Reshaping a minibinder against the glycine cleavage system H protein

A phenylalanine on a beta strand was the only aromatic residue at this site on the glycine cleavage system H protein, a surface otherwise rich in valines and acidic side chains. A helical minibinder of 79 residues was set against it. All structures, and all verdicts on whether a swap helped, hurt or preserved binding, were computed rather than measured.

Target sequence: MNPESCKYTEDHEWIYTENNVSTIGISKFAADELGEIVFVELPEKDSTLTNKDEFGTLESVKTVSSLYSPASGKIIDTNTSLEDDPGIVNQSPQEKGWLIKLELSDKSELDSLMSYDEYKTFLDTL

Starting binder: SIVEELAEQVEEIFELVVEYRETKDPEILEEIVELVEELREDVEENADIFPDDEEFKIVEHRLKVLPKILKKLEKKANQ

Structure prediction before any mutation:
Amino acid sequence: MNPESCKYTEDHEWIYTENNVSTIGISKFAADELGEIVFVELPEKDSTLTNKDEFGTLESVKTVSSLYSPASGKIIDTNTSLEDDPGIVNQSPQEKGWLIKLELSDKSELDSLMSYDEYKTFLDTL
Amino acid sequence: SIVEELAEQVEEIFELVVEYRETKDPEILEEIVELVEELREDVEENADIFPDDEEFKIVEHRLKVLPKILKKLEKKANQ
Repeated sequence: MNPESCKYTEDHEWIYTENNVSTIGISKFAADELGEIVFVELPEKDSTLTNKDEFGTLESVKTVSSLYSPASGKIIDTNTSLEDDPGIVNQSPQEKGWLIKLELSDKSELDSLMSYDEYKTFLDTL
Repeated sequence: SIVEELAEQVEEIFELVVEYRETKDPEILEEIVELVEELREDVEENADIFPDDEEFKIVEHRLKVLPKILKKLEKKANQ
């Protein structure tokens, strides 16, 4: 996904929406902060998420991080490539390293998320 | 501290997971299996000592993830 076309959370998730379908992952900043990712735990396809629900975890050599949904909806796809090669998240966080796809139940939730420029400004405050 | 030593052991095991994925060396996988079991026993022995320690809770969580990783690695090794 083009980073400039995404919305962002303070927890460093990105969301890219086309029609009512969103793709969700973590930013390059988050992937770099975590270091080499060794395990990704994602929810079952067809599960329902509410905005800000914890939906999974990322394990790196150094630490663990929780994943929080930036929107509400039904999970229609998960990135099964991460089961065998979780390092894809480090190598290609906003392209091949996507985590889940969500069919949104409330698109208005995206209005409160950061744009790319707002996210870059947010990173400078850290 | 004991918690810091356990956390370092967890990190070492994850480093071996990375090495195994790169090399596919069956001796490394065997070492991971042994170290996970030893660490699991050590953590269980200390679980009542540190019930509210946040760092220990992280160790416990990461230790629970390791069997899930091992299951995937062993399945792939048999393919």

From the binder's first helix, Phe14 lay against target Val38 and Val61, Glu15 against Val61, and Val18 against Glu36. Binder Arg21 hydrogen-bonded to the backbone of target Val38. From the third helix, His61 and Arg62 engaged target Glu59, while binder Val65, Lys68, Ile69 and Lys72 gathered around the phenylalanine, target Phe39. Each candidate was made from, and compared with, the best design so far, called the baseline. All swaps were in the binder.

Glu11 to Leu was predicted to leave binding essentially unchanged. The glutamate, in the first helix, had only grazed target Val61 and Lys62. Leucine settled against Val61, a reasonable nonpolar pairing that brought no clear gain, and was not kept.

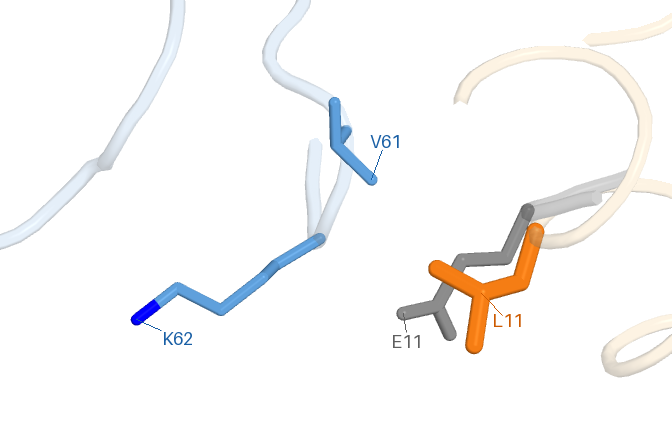
Glu11 to Leu beside target Val61 and Lys62, with the old side chain gray, the new one orange and target residues blue. Only one of the repeated predictions is pictured each time, with dashes for its possible hydrogen bonds; the discussion ignores those that don't recur across predictions.

For the Ile69 to Gly variant, binding was expected to be weaker than the baseline's. Isoleucine had rested on target Phe39, which glycine hardly reached, and binder Val65 and Lys68 also came away from the ring. New contacts from the first helix apparently could not compensate. Glycine may also have loosened the third helix.

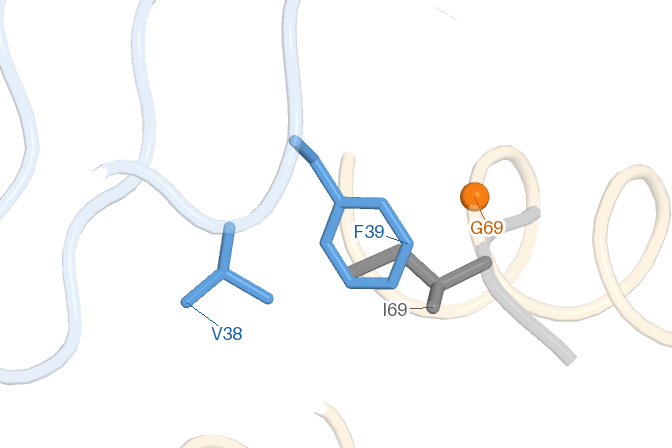
Ile69 to Gly, with target Val38 and Phe39.

Relative to the baseline, Val65 to Lys made the design a poorer predicted binder. Valine had sat against target Phe39 and Glu59, whereas lysine formed a salt bridge with target Glu41, and binder Lys68 lost touch with Phe39. The new charge pair probably did not repay the packing given up.

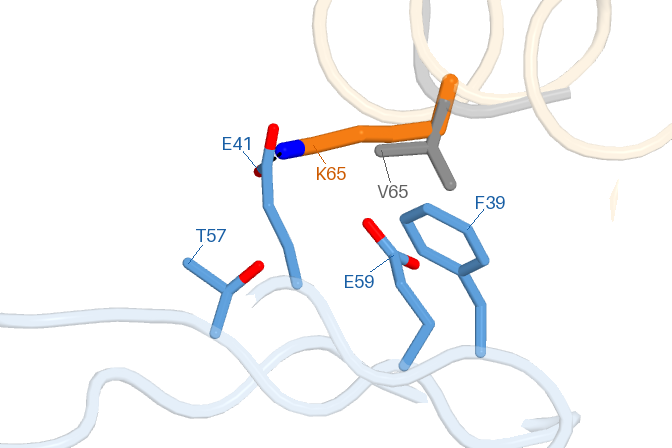
Val65 to Lys, with target Phe39, Glu41, Thr57 and Glu59.

Following Val65 to Thr, the modelled complex showed improved binding. Threonine is branched like valine and about as large, but carries a hydroxyl in place of a methyl. It stayed against target Phe39 and Glu59 and added a hydrogen bond to Glu59, which likely explained the gain. This candidate became the baseline.

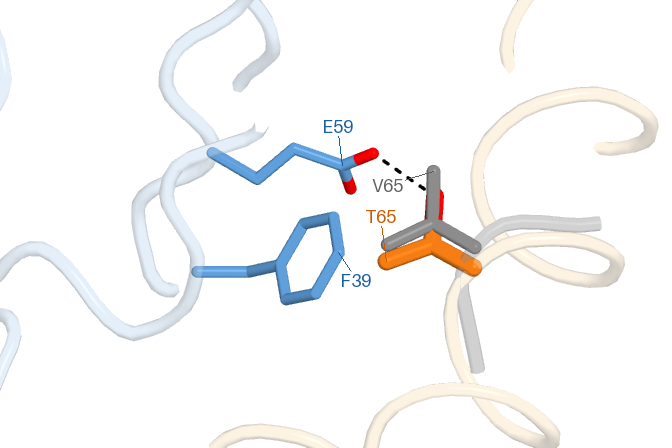
Val65 to Thr, with target Phe39 and Glu59.

Arg62 to Met greatly weakened predicted binding. Arginine had formed a salt bridge with target Glu59, hydrogen-bonded to the backbone of target Ser60 and Val61, and lain along Thr63 and Val64. Methionine, whose side chain cannot donate hydrogen bonds, merely leaned on Val61. Binder Glu15 and Val18 lost their packing too, and the swap was dropped.

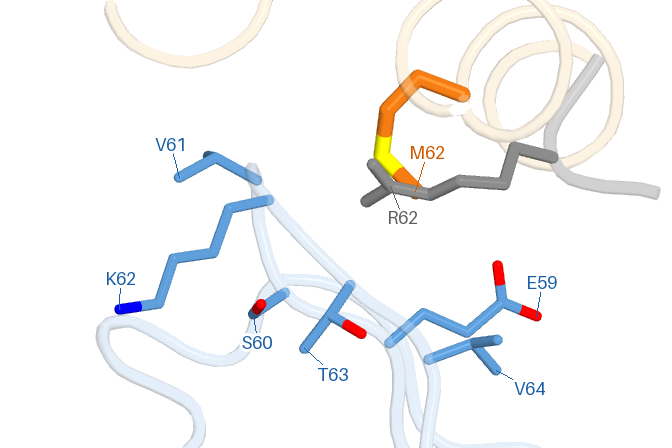
Arg62 to Met, with target Glu59 through Val64.

For the candidate combining Arg21 to Ser, Arg62 to Leu and Lys76 to Arg, binding was expected to be far weaker than the baseline's. The binder could not be placed reliably, so its new contacts were unknown. Both replaced arginines had bonded to target backbone, and Lys76 had touched target Asp84. Losing those bonds was a plausible cause, though no single swap could be blamed.

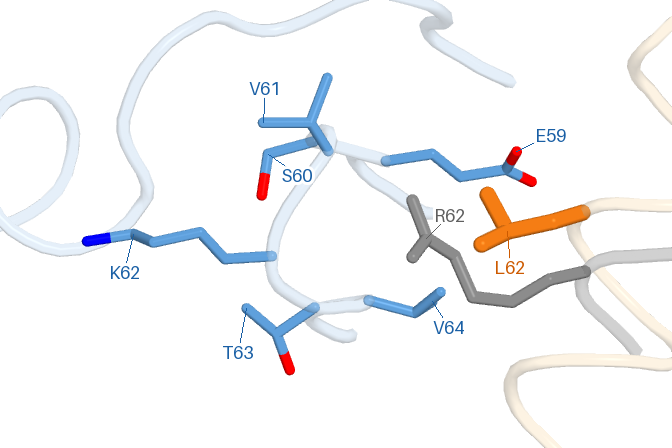
Arg62 to Leu, with target Glu59 through Val64.

Together, Arg62 to Lys, Lys68 to Ser and Ile69 to Leu made a roughly equivalent binder in the predictions. Binder Lys62 lacked the salt bridge to target Glu59 but kept the backbone bonds to Ser60 and Val61, suggesting that these mattered more. Binder Ser68 gave up a salt bridge with target Glu41, while Leu69 still covered target Phe39. New packing from binder Phe14, Val17 and Ile58 may have offset the losses. The baseline stood.

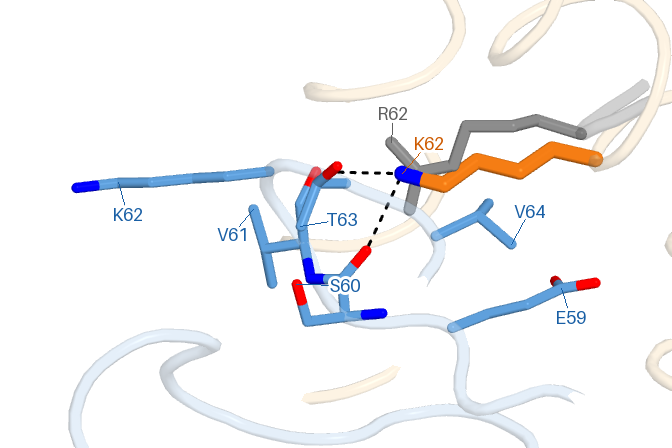
Arg62 to Lys, with target Glu59 through Val64.

Following Ile58 to Glu, the complex showed impaired computed binding. Isoleucine, in the third helix, had only brushed target Val64. Glutamate packed there and hydrogen-bonded to target Thr63, but binder His61 lost its bond to target Glu59. Bringing another negative charge toward an acidic surface may have cost more than the new contacts returned.

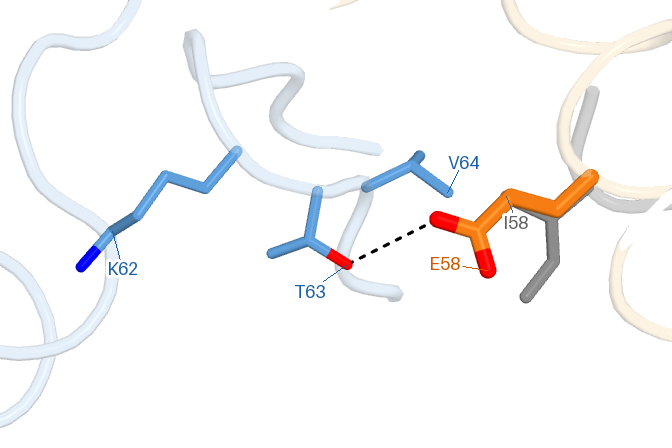
Ile58 to Glu, with target Lys62, Thr63 and Val64.

Ile28 to Val left predicted binding about the same. Neither side chain made lasting contact with the target from this position in the second helix, so the small trim had little to alter at the interface. Isoleucine stayed.

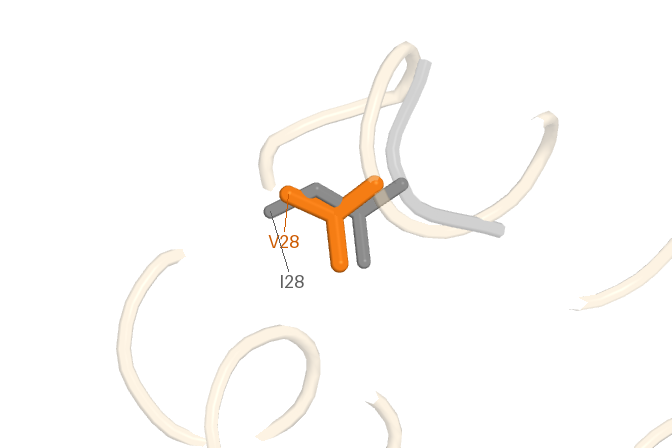
Ile28 to Val, with no target residue near enough to draw.

With Val18 to Ala, Arg21 to Phe and Arg62 to Gly, binding was expected to fall far below the baseline's. No trustworthy arrangement of the complex emerged. The swaps shortened the side chain that had met target Glu36 and removed the arginines that had bonded to the backbone of target Val38, Ser60 and Val61. Their separate costs could not be untangled here.

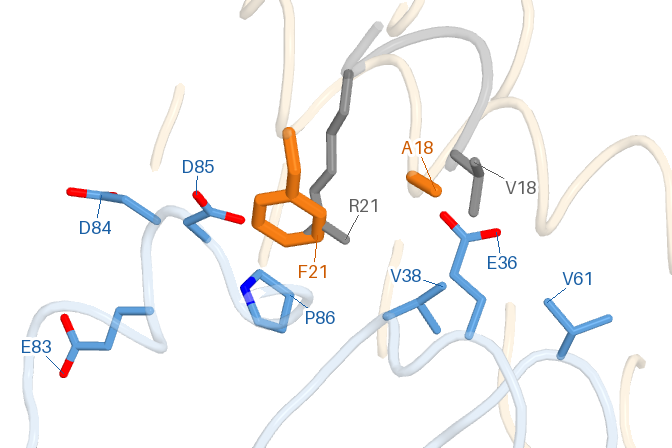
Arg21 to Phe and Val18 to Ala, with target Glu36, Val38, Val61 and Glu83 through Pro86.

Relative to the baseline, Glu15 to Pro gave a poorer predicted binder. Both residues touched target Val61, but binder Arg62 traded its backbone bond to Val61 for one to target Thr63. Binder Lys72 gained contacts with target Phe39 and Glu83. Proline lacks the amide hydrogen that helps hold a helix together, so strain in the first helix was a possible cause.

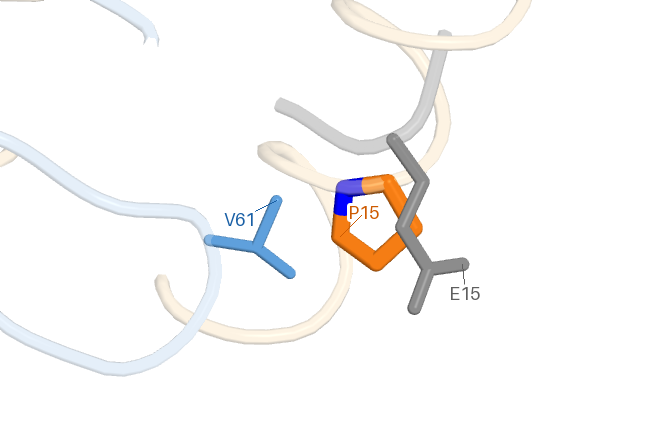
Glu15 to Pro, with target Val61.

Following Val18 to Ala alone, the modelled complex showed impaired binding. Valine had pressed against target Glu36, whereas alanine only skimmed Glu36, Val38 and Val61. Contacts elsewhere were both gained and lost, but the result suggested that nonpolar bulk was useful here, since even a glutamate offers a carbon stem to pack against.

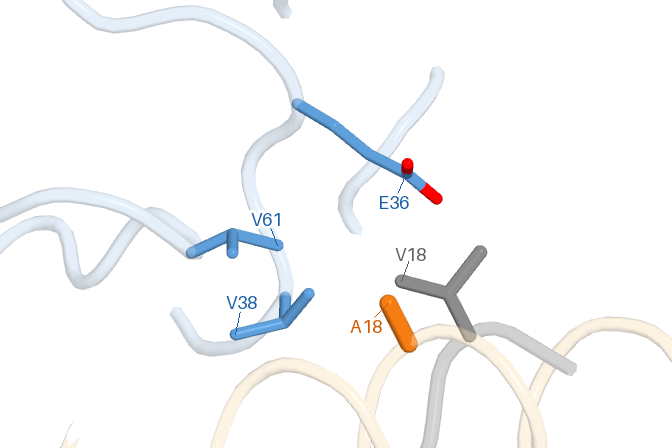
Val18 to Ala, with target Glu36, Val38 and Val61.

His61 to Asn left computed binding largely unchanged and was not adopted. Histidine had hydrogen-bonded to target Glu59 and touched Val64, while asparagine made no persistent contact. Binder Phe14 and Arg62 now packed against target Glu59, perhaps making up the difference.

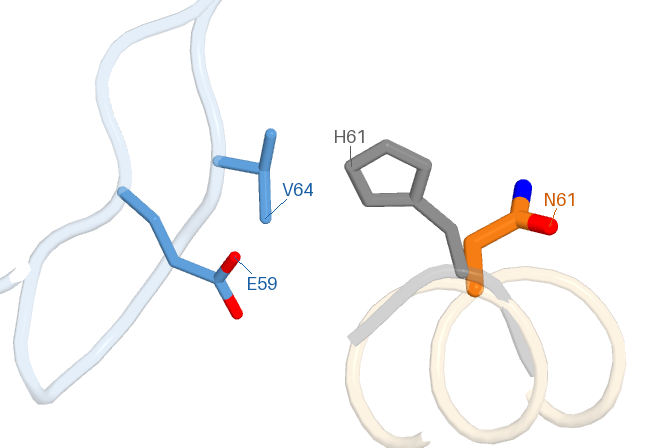
His61 to Asn, with target Glu59 and Val64.

For the Glu11 to Tyr variant, binding was expected to be weaker than the baseline's. In this baseline, glutamate already lay against target Val61 and Lys62, and tyrosine found the same partners. Binder Glu15, His61 and Arg62 each lost an interaction, so the large ring may have disturbed the fit in a way the earlier leucine had not.

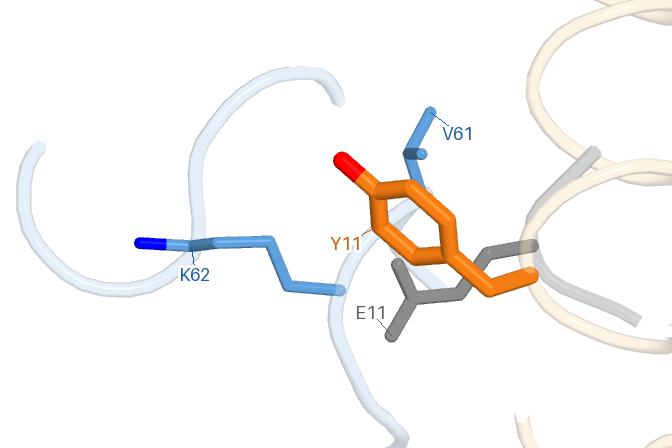
Glu11 to Tyr, with target Val61 and Lys62.

On its own, Arg62 to Leu made the design a far poorer predicted binder. Like methionine, leucine touched only target Val61 and made none of arginine's polar bonds. The binder shifted, its Lys68 pairing with target Glu59 while its Glu15 and Val18 lost their packing. Position 62 appeared to hold the binder in register through a long, positively charged hydrogen-bond donor.

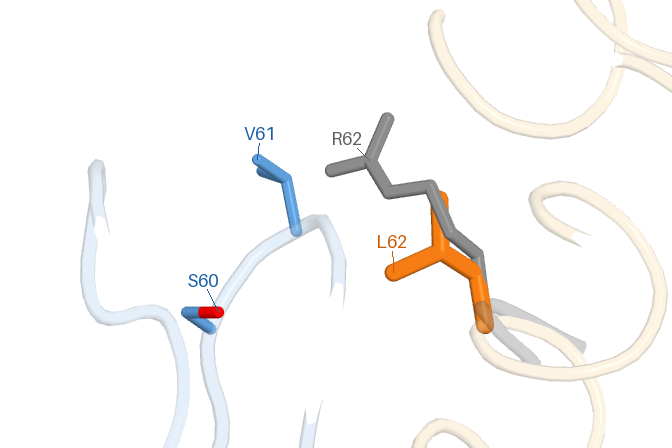
Arg62 to Leu, with the old binder laid onto the new pose beside target Ser60 and Val61.

Following Glu60 to Gln, Pro67 to Glu and Ile69 to Leu, the complex showed greatly improved predicted binding. Binder positions 60 and 67 had no stable target contact before or after, leucine took over isoleucine's place on target Phe39, and binder Lys68 left that ring. The contacts did not explain the gain. Removing a proline may have steadied the third helix, but no swap was tested alone. All three entered the baseline.

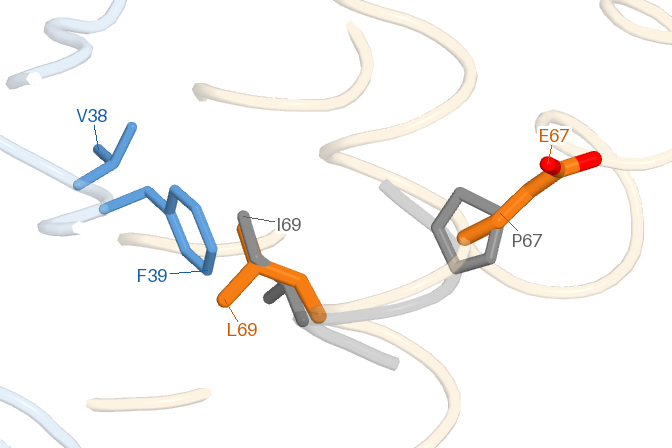
Ile69 to Leu and Pro67 to Glu, with target Val38 and Phe39.

His61 to Gln weakened predicted binding and was discarded. Glutamine stayed against target Val64 but lost the hydrogen bond to Glu59. Asparagine had lost that bond without penalty on the previous baseline, so its absence alone was not a sufficient explanation.

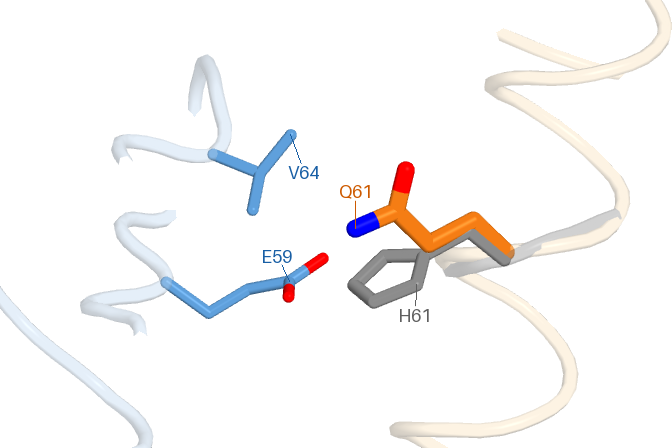
His61 to Gln, with target Glu59 and Val64.

For the Leu73 to Phe variant, binding was expected to be stronger than the baseline's. Neither residue consistently touched the target, so the contacts offered no reason. The larger ring might have helped the third helix pack within the binder. The swap was kept.

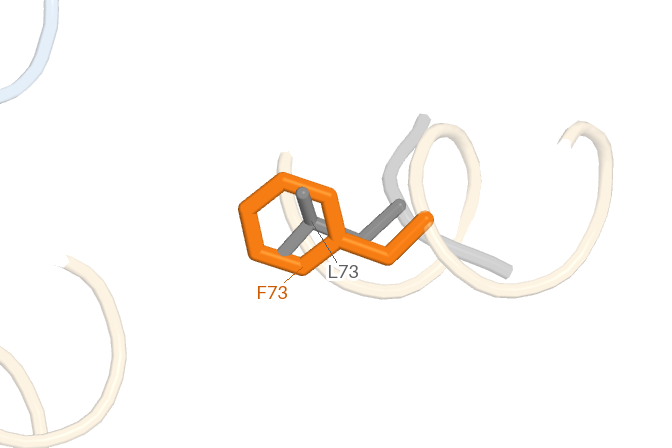
Leu73 to Phe, with no target residue near enough to draw.

The best design overall carried Glu60 to Gln, Val65 to Thr, Pro67 to Glu, Ile69 to Leu and Leu73 to Phe. It was predicted to bind far better than the starting design, through a confidently modelled interface.

Final binder: SIVEELAEQVEEIFELVVEYRETKDPEILEEIVELVEELREDVEENADIFPDDEEFKIVQHRLKTLEKLLKKFEKKANQ

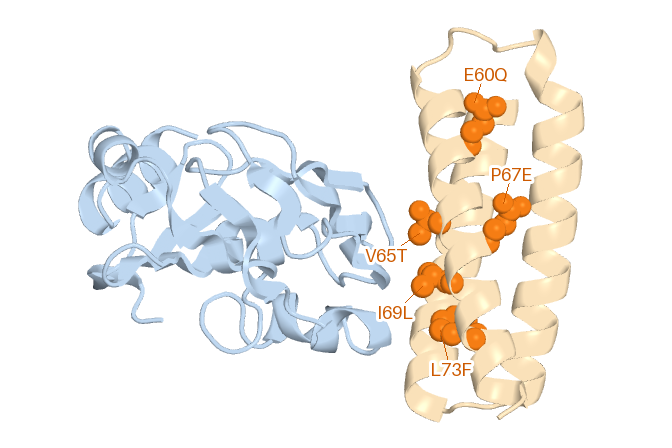
The whole final complex, with the target pale blue, the binder pale orange and side chains that differ from the start as orange spheres.

Against this target, the predictions favored a long, positive hydrogen-bond donor at binder position 62, reaching the backbone of target Ser60 and Val61. Arginine also paired with target Glu59, and lysine was tolerated in one combination. Around target Phe39, they favored threonine at binder position 65, which could pack while bonding to target Glu59, and leucine or isoleucine at 69. Valine was preferred to alanine at binder position 18, against target Glu36. The final interface also retained binder Phe14 on target Val38 and Val61, binder Arg21 on the Val38 backbone, and binder Lys68 and Lys76 paired with target Glu41 and Asp84, though none of these was tested singly.

Away from the interface, the predictions favored phenylalanine at binder position 73 and, in combination with Leu69, glutamine at 60 and glutamate in place of proline at 67. They disfavored nonpolar residues at 62 most strongly, and also glycine at 69, lysine at 65, glutamine at 61, glutamate at 58, proline at 15 and tyrosine at 11.